Student: What surface does this antibody Fv cover on its target, a putative pre-16S rRNA nuclease from Levilactobacillus brevis?

Target: MKLMGLDVGSRTVGVAVSDALGWTAQGVEIIRINEDEEQFGLDRVGELIASHDVQGFVVGLPKNMNNSLGPRAEASKRYGDMLTARFNLPVDFEDERLTTVEAERMLVEQADTSRRKRKQVIDKLAAGLILQNYLDRHGKLTREK

Starting design: VH: EVQLVESGGGLVQPGGSLRLSCAASEFIFLNPEMSWVRQAPGKGLEWVSVIEDDGSTYYADSVKGRFTISRDNSKNTLYLQMNSLRAEDTGVYYCARQTTSILNYWGQGTLVTVSS VL: DIQMTQSPSSLSASVGDRVTITCQASQDIGYYLNWYQQKPGKAPKLLIFDRKYLATGVPSRFSASGSGTDFTFTISSLQPEDIATYYCHQARSYPWTFGQGTRLEIK

Structure prediction before any mutation:
């Protein structure tokens, strides 16, 4: 079952996909959007669903560090509604509170990455980390069955 | 495609109990939010209960303390334990998969009749 | 609890007519308003979510608008297969609530 991971921001959506067995995740694209204009990039998501044969979504849920839900978490949940209603595929959420910090730390060990290129890589890596963390937890649940 | 099949409905006397089941057809378990929605004969829809992805549960006031929603992840099955049943609990009970604010996958329902 | 008042309760119209159903929330629900169609003997089906967006496979003759407390659902040119009961649904807060339903029939 191939899953798509999404890191939903107000101006971009980071996209990752899993392999068919659900073991590994890889960032594939950053979609530019405009949340304030209700331009959510769903046409492009649809193209990626088709080209990668995606069967479900994992959306990052950026809770506040005190475990409360802020405006970004509500926006991510709204995006999940759009995904499942538009594409008729299931959506789950994954806590992403430390994913951006993890992505930044991974890049500190790589020399010569420009700030702009680092931003693009961080956004793709964040989507990949969201999906990978979900796969690791979901794989344990599936195996315990 | 997600398919939901309810079972466990039937005729029960007031004060009795029933347990409804809802089986999902997917083999890969995503940890979905799931709801029960009921409909009395000839009446509108009434939301009953939800279990969220983190296991939190919420109930309509009309069923609080009498109904318990739960799920078994190993069986991809949602349950509704209904105790202290009343005539006004009569109706068709649908399970539905919930994403945040929408109910986009529904079962065909199971009939519960509470009558002497 | 948030009460949803749906109007009219029943409605009869001819094929090709424009049909309008309204739904009013007892408090501001923002964009957390959905519309469902239920045909006799069947489970409900999501038509419109987030106040105005069509679910997959829903024909373009269906539309909706509104925000806050006042919402409108429209069928631009009624077809025979649109015979159903229509429900609005608020998802702003638990307990979730539905409107009373609008039974739509063809003359």
């Amino acid at each position: 079952m191939k899953l798509m991971g999404l890191d939903v921001g107000s101006r971009t959506v980071g996209v990752a996909v899993s392999d068919a067995l659900g073991w590994t995740a890889q960032g594939v694209e950053i979609i530019r959007i405009n949340e304030d204009e209700e331009q959510f990039g769903l046409d492009r998501v649809g193209e990626l669903i088709a080209s990668h044969d995606v069967q479900g979504f994992v959306v990052g849920l950026p809770k506040n560090m005190n475990n409360s839900l802020g405006p970004r978490a509500e926006a991510s949940k709204r995006y999940g509604d759009m995904l499942t209603a538009r594409f008729n595929l299931p959506v789950d959420f994954e806590d992403e509170r430390l994913t951006t910090v993890e992505a930044e730390r991974m890049l500190v060990e790589q020399a010569d990455t420009s700030r702009r290129k680092r931003k693009q890589v961080i956004d793709k890596l964040a989507a990949g980390l969201i999906l990978q963390n979900y796969l690791d937890r979901h794989g344990k649940l599936t195996r315990e069955k | 495609e997600v398919q939901l099949v309810e079972s466990g409905g039937g005729l029960v006397q007031p004060g009795g109990s029933l347990r409804l089941s809802c089986a999902a057809s997917e083999f890969i378990f995503l940890n979905p939010e799931m709801s029960w929605v009921r409909q009395a004969p000839g009446k509108g829809l009434e939301w009953v209960s939800v279990i969220e992805d983190d296991g939190s549960t919420y109930y309509a006031d009309s069923v609080k303390g009498r109904f318990t929603i739960s799920r078994d992840n190993s069986k991809n099955t949602l349950y509704l334990q209904m105790n202290s049943l009343r005539a006004e609990d009569t109706g068709v009970y649908y399970c539905a998969r919930q994403t945040t604010s929408i109910l986009n996958y529904w079962g065909q329902g199971t009939l519960v009749t509470v009558s002497s | 609890d948030i009460q949803m008042t749906q109007s009219p309760s029943s409605l009869s119209a001819s094929v090709g007519d424009r049909v309008t159903i309204t739904c009013q929330a007892s408090q501001d629900i923002g964009y957390y308003l959905n519309w469902y169609q239920q045909k006799p003997g069947k489970a409900p089906k999501l038509l419109i979510f987030d106040r105005k967006y069509l679910a997959t496979g829903v024909p373009s003759r269906f539309s909706a608008s509104g925000s806050g407390t006042d919402f409108t659902f429209t069928i631009s040119s009624l077809q025979p297969e649109d015979i159903a009961t229509y429900y609005c649904h608020q998802a702003r807060s638990y307990p979730w609530t539905f409107g009373q339903g609008t039974r739509l029939e063809i003359k």

Tutor: It covers an exposed helix, the neighboring strand and nearby loops, and reaches a helix near the C-terminus. All structures and outcomes here come from computation, not measurement. Numbering runs sequentially along each chain, and residues without a heavy-chain or light-chain label are the target's.

Student: In CDR-H3, heavy-chain I102 rests against D81. What does I102H do?

Tutor: It is predicted to impair binding severely. No reliable pose emerges, suggesting that a polar ring fits poorly where isoleucine meets the helix.

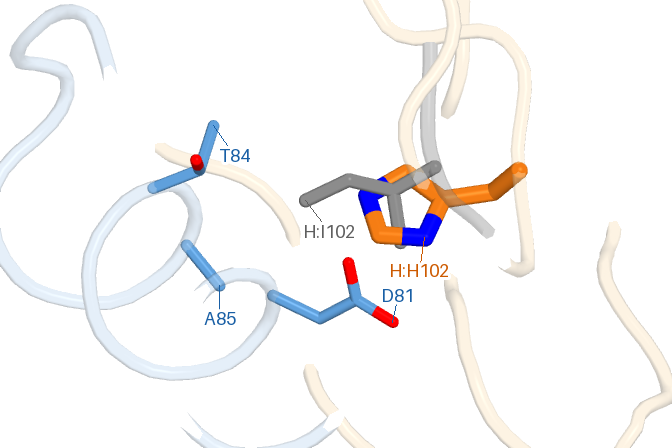
Heavy-chain I102H near D81, T84 and A85, with the old side chain gray, the new one orange and target residues blue. Dashes in these pictures mark polar contacts in a single prediction; a bond that most other predictions lack is treated as absent in the text.

Student: Consider heavy-chain L30A with light-chain K52R, T56N and R92S. The old residues respectively touch H138, pair with E38, hydrogen-bond to the A85 and R86 backbones, and graze E74.

Tutor: This is a much poorer predicted binder. Heavy-chain A30 still touches H138 and the E38 salt bridge survives, but light-chain N56 loses the R86 hydrogen bond and contact with N88. That may matter, though no edit is isolated.

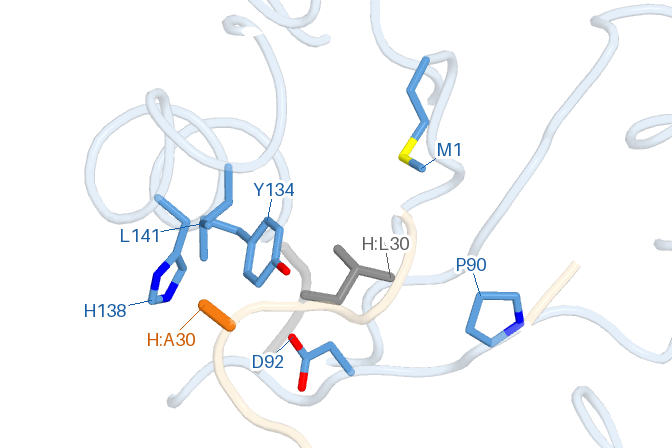
Heavy-chain L30A near D92, Y134, H138 and L141.

Student: How about heavy-chain F29Y, S101Y and I102G with light-chain Y31F? The originals respectively brush Y134 and H138, hydrogen-bond to D81, touch D81 and touch R78.

Tutor: Expected affinity falls sharply, and the pose is uncertain. Losing the heavy-chain isoleucine again is one suspect, particularly as glycine could loosen the loop.

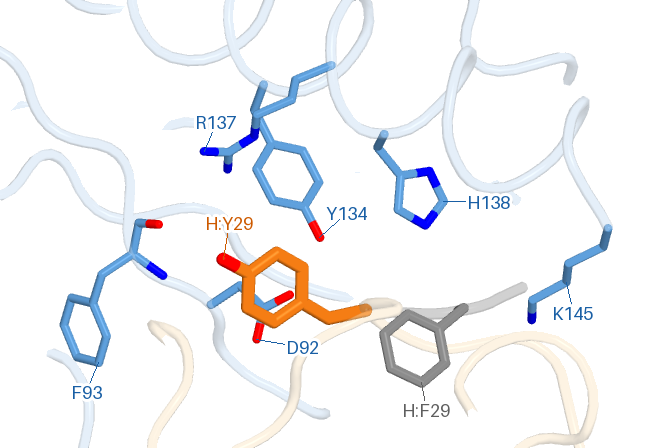
Heavy-chain F29Y, overlaid on the earlier pose, near Y134, R137 and H138.

Student: And heavy-chain F27L, F29E and T99V? The first position has no stable contact, the second skims Y134 and H138, and the third meets T84.

Tutor: Together they are predicted to impair binding greatly. Without a dependable pose, contacts cannot explain why.

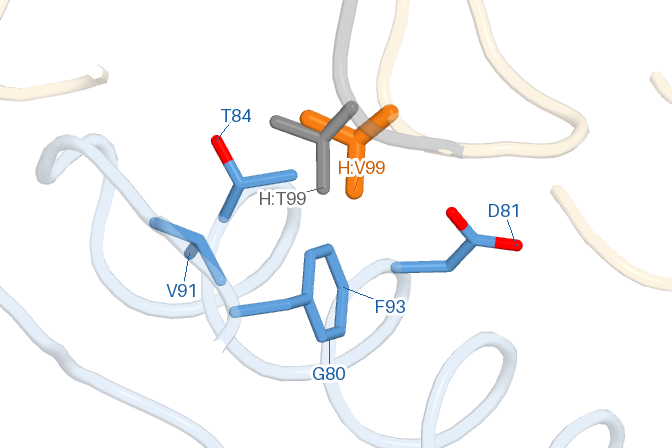
Heavy-chain T99V near D81, T84, V91 and F93.

Student: Take heavy-chain I28R, I102N and N104Q with light-chain D50E. These replace a faint H138 contact, the D81 contact, a T84 hydrogen bond and an R78 salt bridge.

Tutor: Predicted binding is far weaker, with no trustworthy placement. Replacing heavy-chain I102 may again contribute, but the other edits cloud the cause.

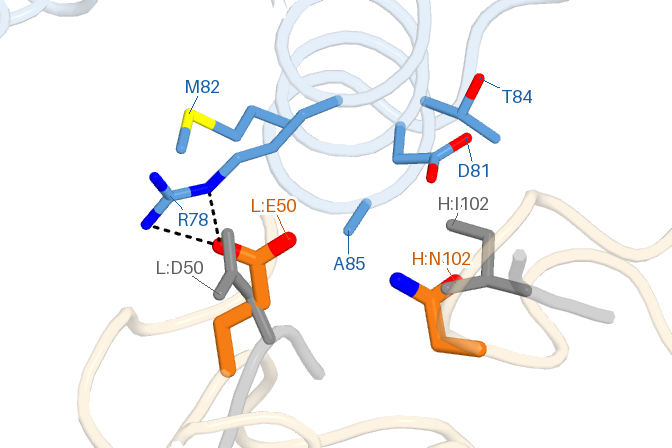
Light-chain D50E and heavy-chain I102N near R78, D81 and T84.

Student: Heavy-chain T100 touches K77 and D81 and hydrogen-bonds to the K77 backbone. What about T100S alone?

Tutor: It is expected to enhance affinity, and the mutant becomes the current lead. Serine keeps touching K77 and trades that hydrogen bond for one from its own backbone to D81, while heavy-chain L30 gains L141. Dropping a methyl group plausibly lets the loop settle against the helix.

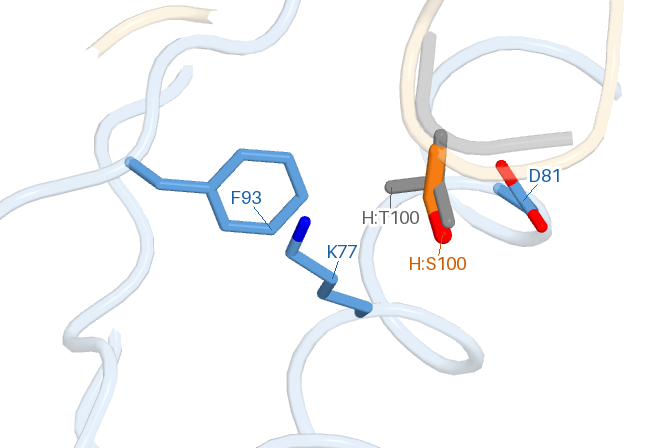
Heavy-chain T100S near K77, D81 and F93.

Student: Onto that go heavy-chain R97K and S101F and light-chain Y32L. The arginine hydrogen-bonds to the V91 backbone, the serine hydrogen-bonds to D81, and the tyrosine grazes E74.

Tutor: This is a better predicted binder, so all three carry forward. Heavy-chain F101 lies against E74, K77 and R78 while keeping its backbone bond to D81, and light-chain L32 reaches R78. Covering these long side chains may outweigh heavy-chain K97's fainter contact with V91, but the credit cannot be divided.

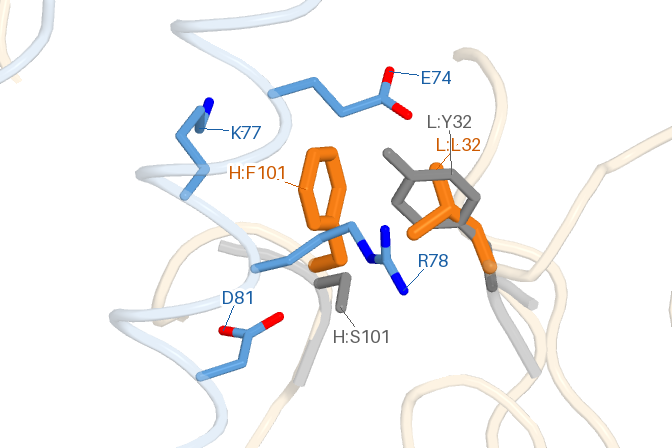
Heavy-chain S101F and light-chain Y32L near E74, K77, R78 and D81.

Student: In the current lead, heavy-chain I28 touches M1 and P90, heavy-chain T99 touches T84 and V91, and light-chain Y31 touches R78. What if they become arginine, isoleucine and arginine: I28R, T99I and Y31R?

Tutor: Expect a large reduction in affinity. The pose shifts, heavy-chain I99 loses V91, and both the light-chain D50 bridge to R78 and the heavy-chain Y105 bond to N88 disappear. Light-chain R31 also puts positive charge near R78. Since valine at heavy-chain 99 appeared in another poor mutant, threonine may suit that spot better.

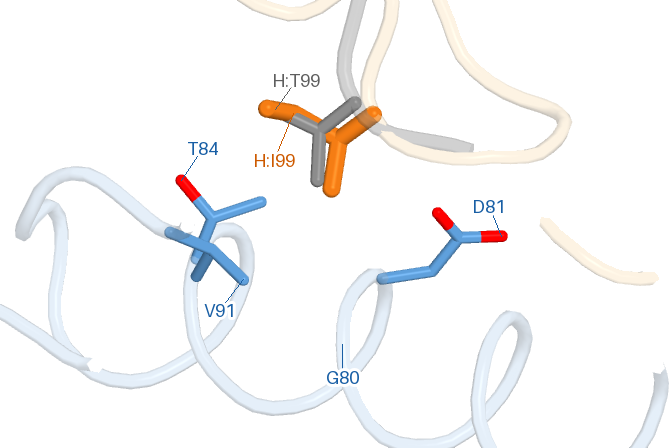
Heavy-chain T99I near G80, D81, T84 and V91.

Student: What of heavy-chain K97A and F101L with light-chain F49K? The lysine brushes V91, the first phenylalanine covers E74, K77 and R78, and the second covers D81, M82 and A85.

Tutor: They are predicted to impair binding heavily, leaving no credible pose. Putting a charge against nonpolar M82 and A85 is a plausible cause, though it is not tested alone.

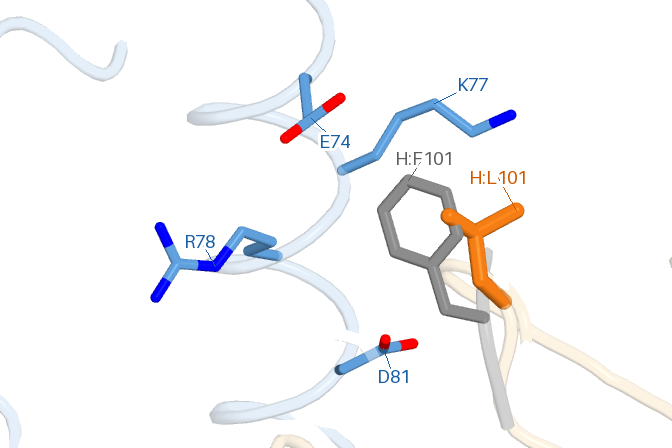
Heavy-chain F101L, overlaid on the earlier pose, near E74, K77, R78 and D81.

Student: Suppose we combine heavy-chain I28L with light-chain Y31D, L32I and Y53H. The isoleucine meets M1 and P90, the middle two meet R78, and the last tyrosine bonds to E38 and touches M82.

Tutor: That is expected to reduce affinity. Light-chain I32 keeps R78, but heavy-chain L28 has no lasting contact, and light-chain D31 and H53 only skim their partners. Thinner packing probably contributes.

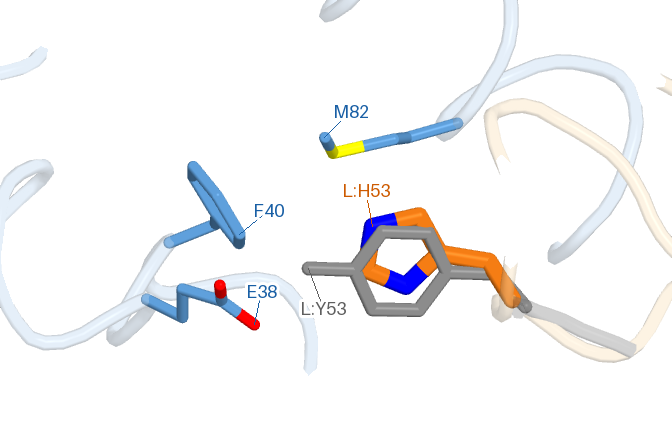
Light-chain Y53H near E38, F40 and M82.

Student: And heavy-chain F27I, at a position lacking stable contact, with light-chain Y31E, L32T and Y53F, whose old residues meet R78, E38 and M82 as before?

Tutor: Predicted binding is essentially unchanged, so the current lead stays. Heavy-chain I27 reaches P90. Light-chain E31 loses R78, T32 hydrogen-bonds to it, and F53 nestles against E38, F40 and M82. Gains may offset losses, and that tyrosine's hydroxyl seems dispensable in this combination.

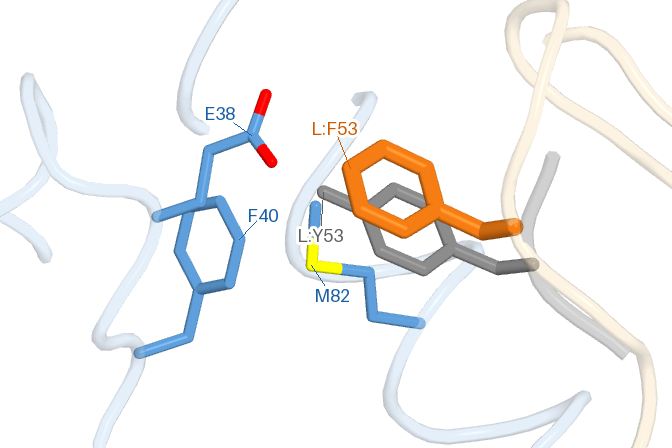
Light-chain Y53F near E38, F40 and M82.

Student: How do heavy-chain F27V and I28L fare with light-chain L32R and R92Y? The originals have, respectively, no stable partner, contact with M1 and P90, contact with R78, and a salt bridge to E74.

Tutor: They make a poorer predicted binder. Heavy-chain V27 finds M1 and light-chain R32 takes over the E74 bridge, but heavy-chain L28 and light-chain Y92 hold nothing steadily. Heavy-chain F101 also loses E74 and R78, so reduced coverage may be the cost.

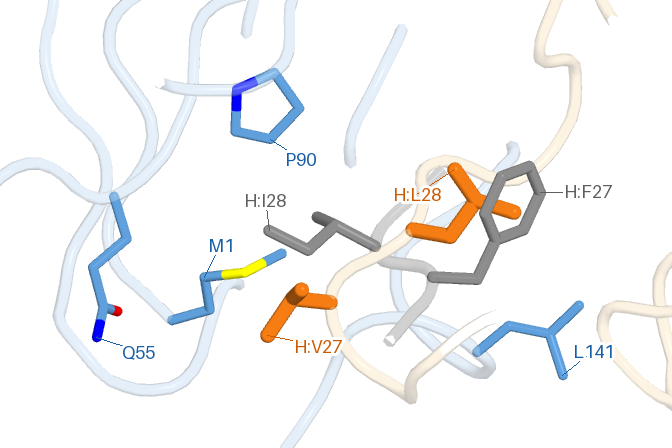
Heavy-chain I28L and F27V near M1, P90 and L141.

Student: Consider heavy-chain L30S, where leucine touches H138, with light-chain Y31D, F49Y and Y53L, whose originals meet R78, the D81–M82–A85 patch, and E38 with M82.

Tutor: This mutant is predicted to impair binding, despite a hydrogen bond from heavy-chain S30 to H138 and a salt bridge from light-chain D31 to R78. Light-chain Y49 keeps its patch, while L53 loses E38. Exposed polar contacts may not repay the lost bulk.

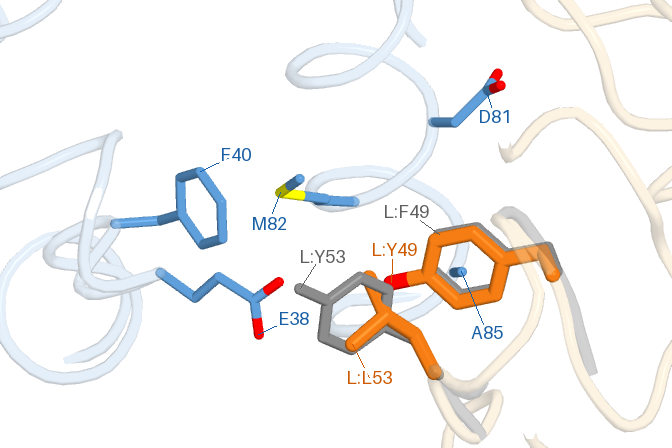
Light-chain F49Y and Y53L near E38, D81, M82 and A85.

Student: What about heavy-chain I28R, F101T and N104Q with light-chain Y31R? These replace contacts with M1 and P90, the ring over E74, K77 and R78, a T84 hydrogen bond, and contact with R78.

Tutor: Predicted binding improves, giving a new current lead. Heavy-chain R28 lies against H138 and L141, T101 bonds to D81 through both backbone and side chain, and Q104 bonds to the T84 backbone and N88. These gains may outweigh light-chain R31's like charge near R78. Both arginines and the glutamine also appeared in much poorer mutants, so their setting seems to matter.

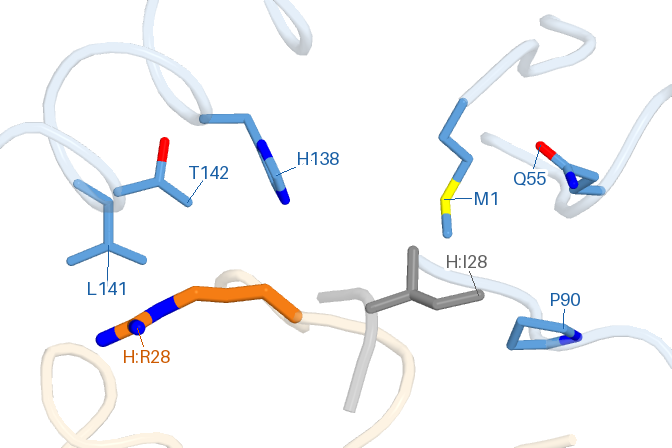
Heavy-chain I28R near H138, L141 and T142.

Student: Which design is best overall?

Tutor: That last mutant, a far better predicted binder than the start, with a confidently modelled interface. It carries heavy-chain I28R, R97K, T100S, S101T and N104Q, and light-chain Y31R and Y32L.

Final design: VH: EVQLVESGGGLVQPGGSLRLSCAASEFRFLNPEMSWVRQAPGKGLEWVSVIEDDGSTYYADSVKGRFTISRDNSKNTLYLQMNSLRAEDTGVYYCAKQTSTILQYWGQGTLVTVSS VL: DIQMTQSPSSLSASVGDRVTITCQASQDIGRLLNWYQQKPGKAPKLLIFDRKYLATGVPSRFSASGSGTDFTFTISSLQPEDIATYYCHQARSYPWTFGQGTRLEIK

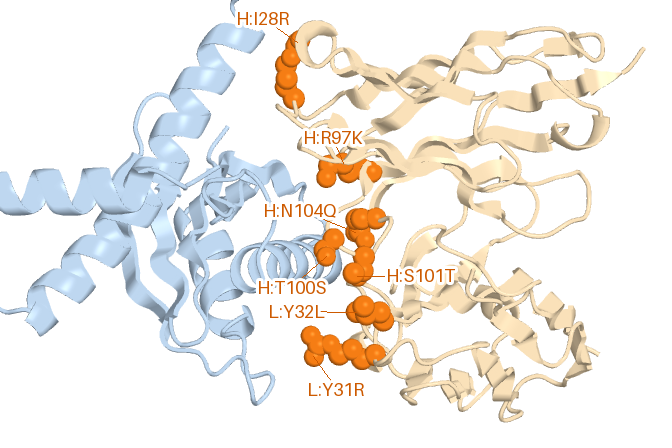
The final complex, with the target pale blue, the binder pale orange and side chains that differ from the start as orange spheres.

Student: So what does this target want from a binder?

Tutor: The predictions favor a close CDR-H3 fit around D81: heavy-chain threonine at 99, small serine at 100, a backbone bond from 101, where threonine or phenylalanine can serve, and isoleucine at 102. Heavy-chain Q104 and Y105 supply hydrogen bonds around T84 and N88, while R28 and L30 offer long side chains to H138 and L141. On the light chain, the favored designs keep an aromatic at 49 over M82 and A85, positive residues at 51 and 52 and a six-membered ring at 53 beside E38, and T56 bonded to the helix end.

They argue against replacing heavy-chain I102, at least with histidine. More tentatively, because those edits came in groups, avoid shrinking heavy-chain L30, leucine at heavy-chain 28, purely nonpolar residues at heavy-chain 99, and lysine at light-chain 49. An added salt bridge does not guarantee a better predicted binder.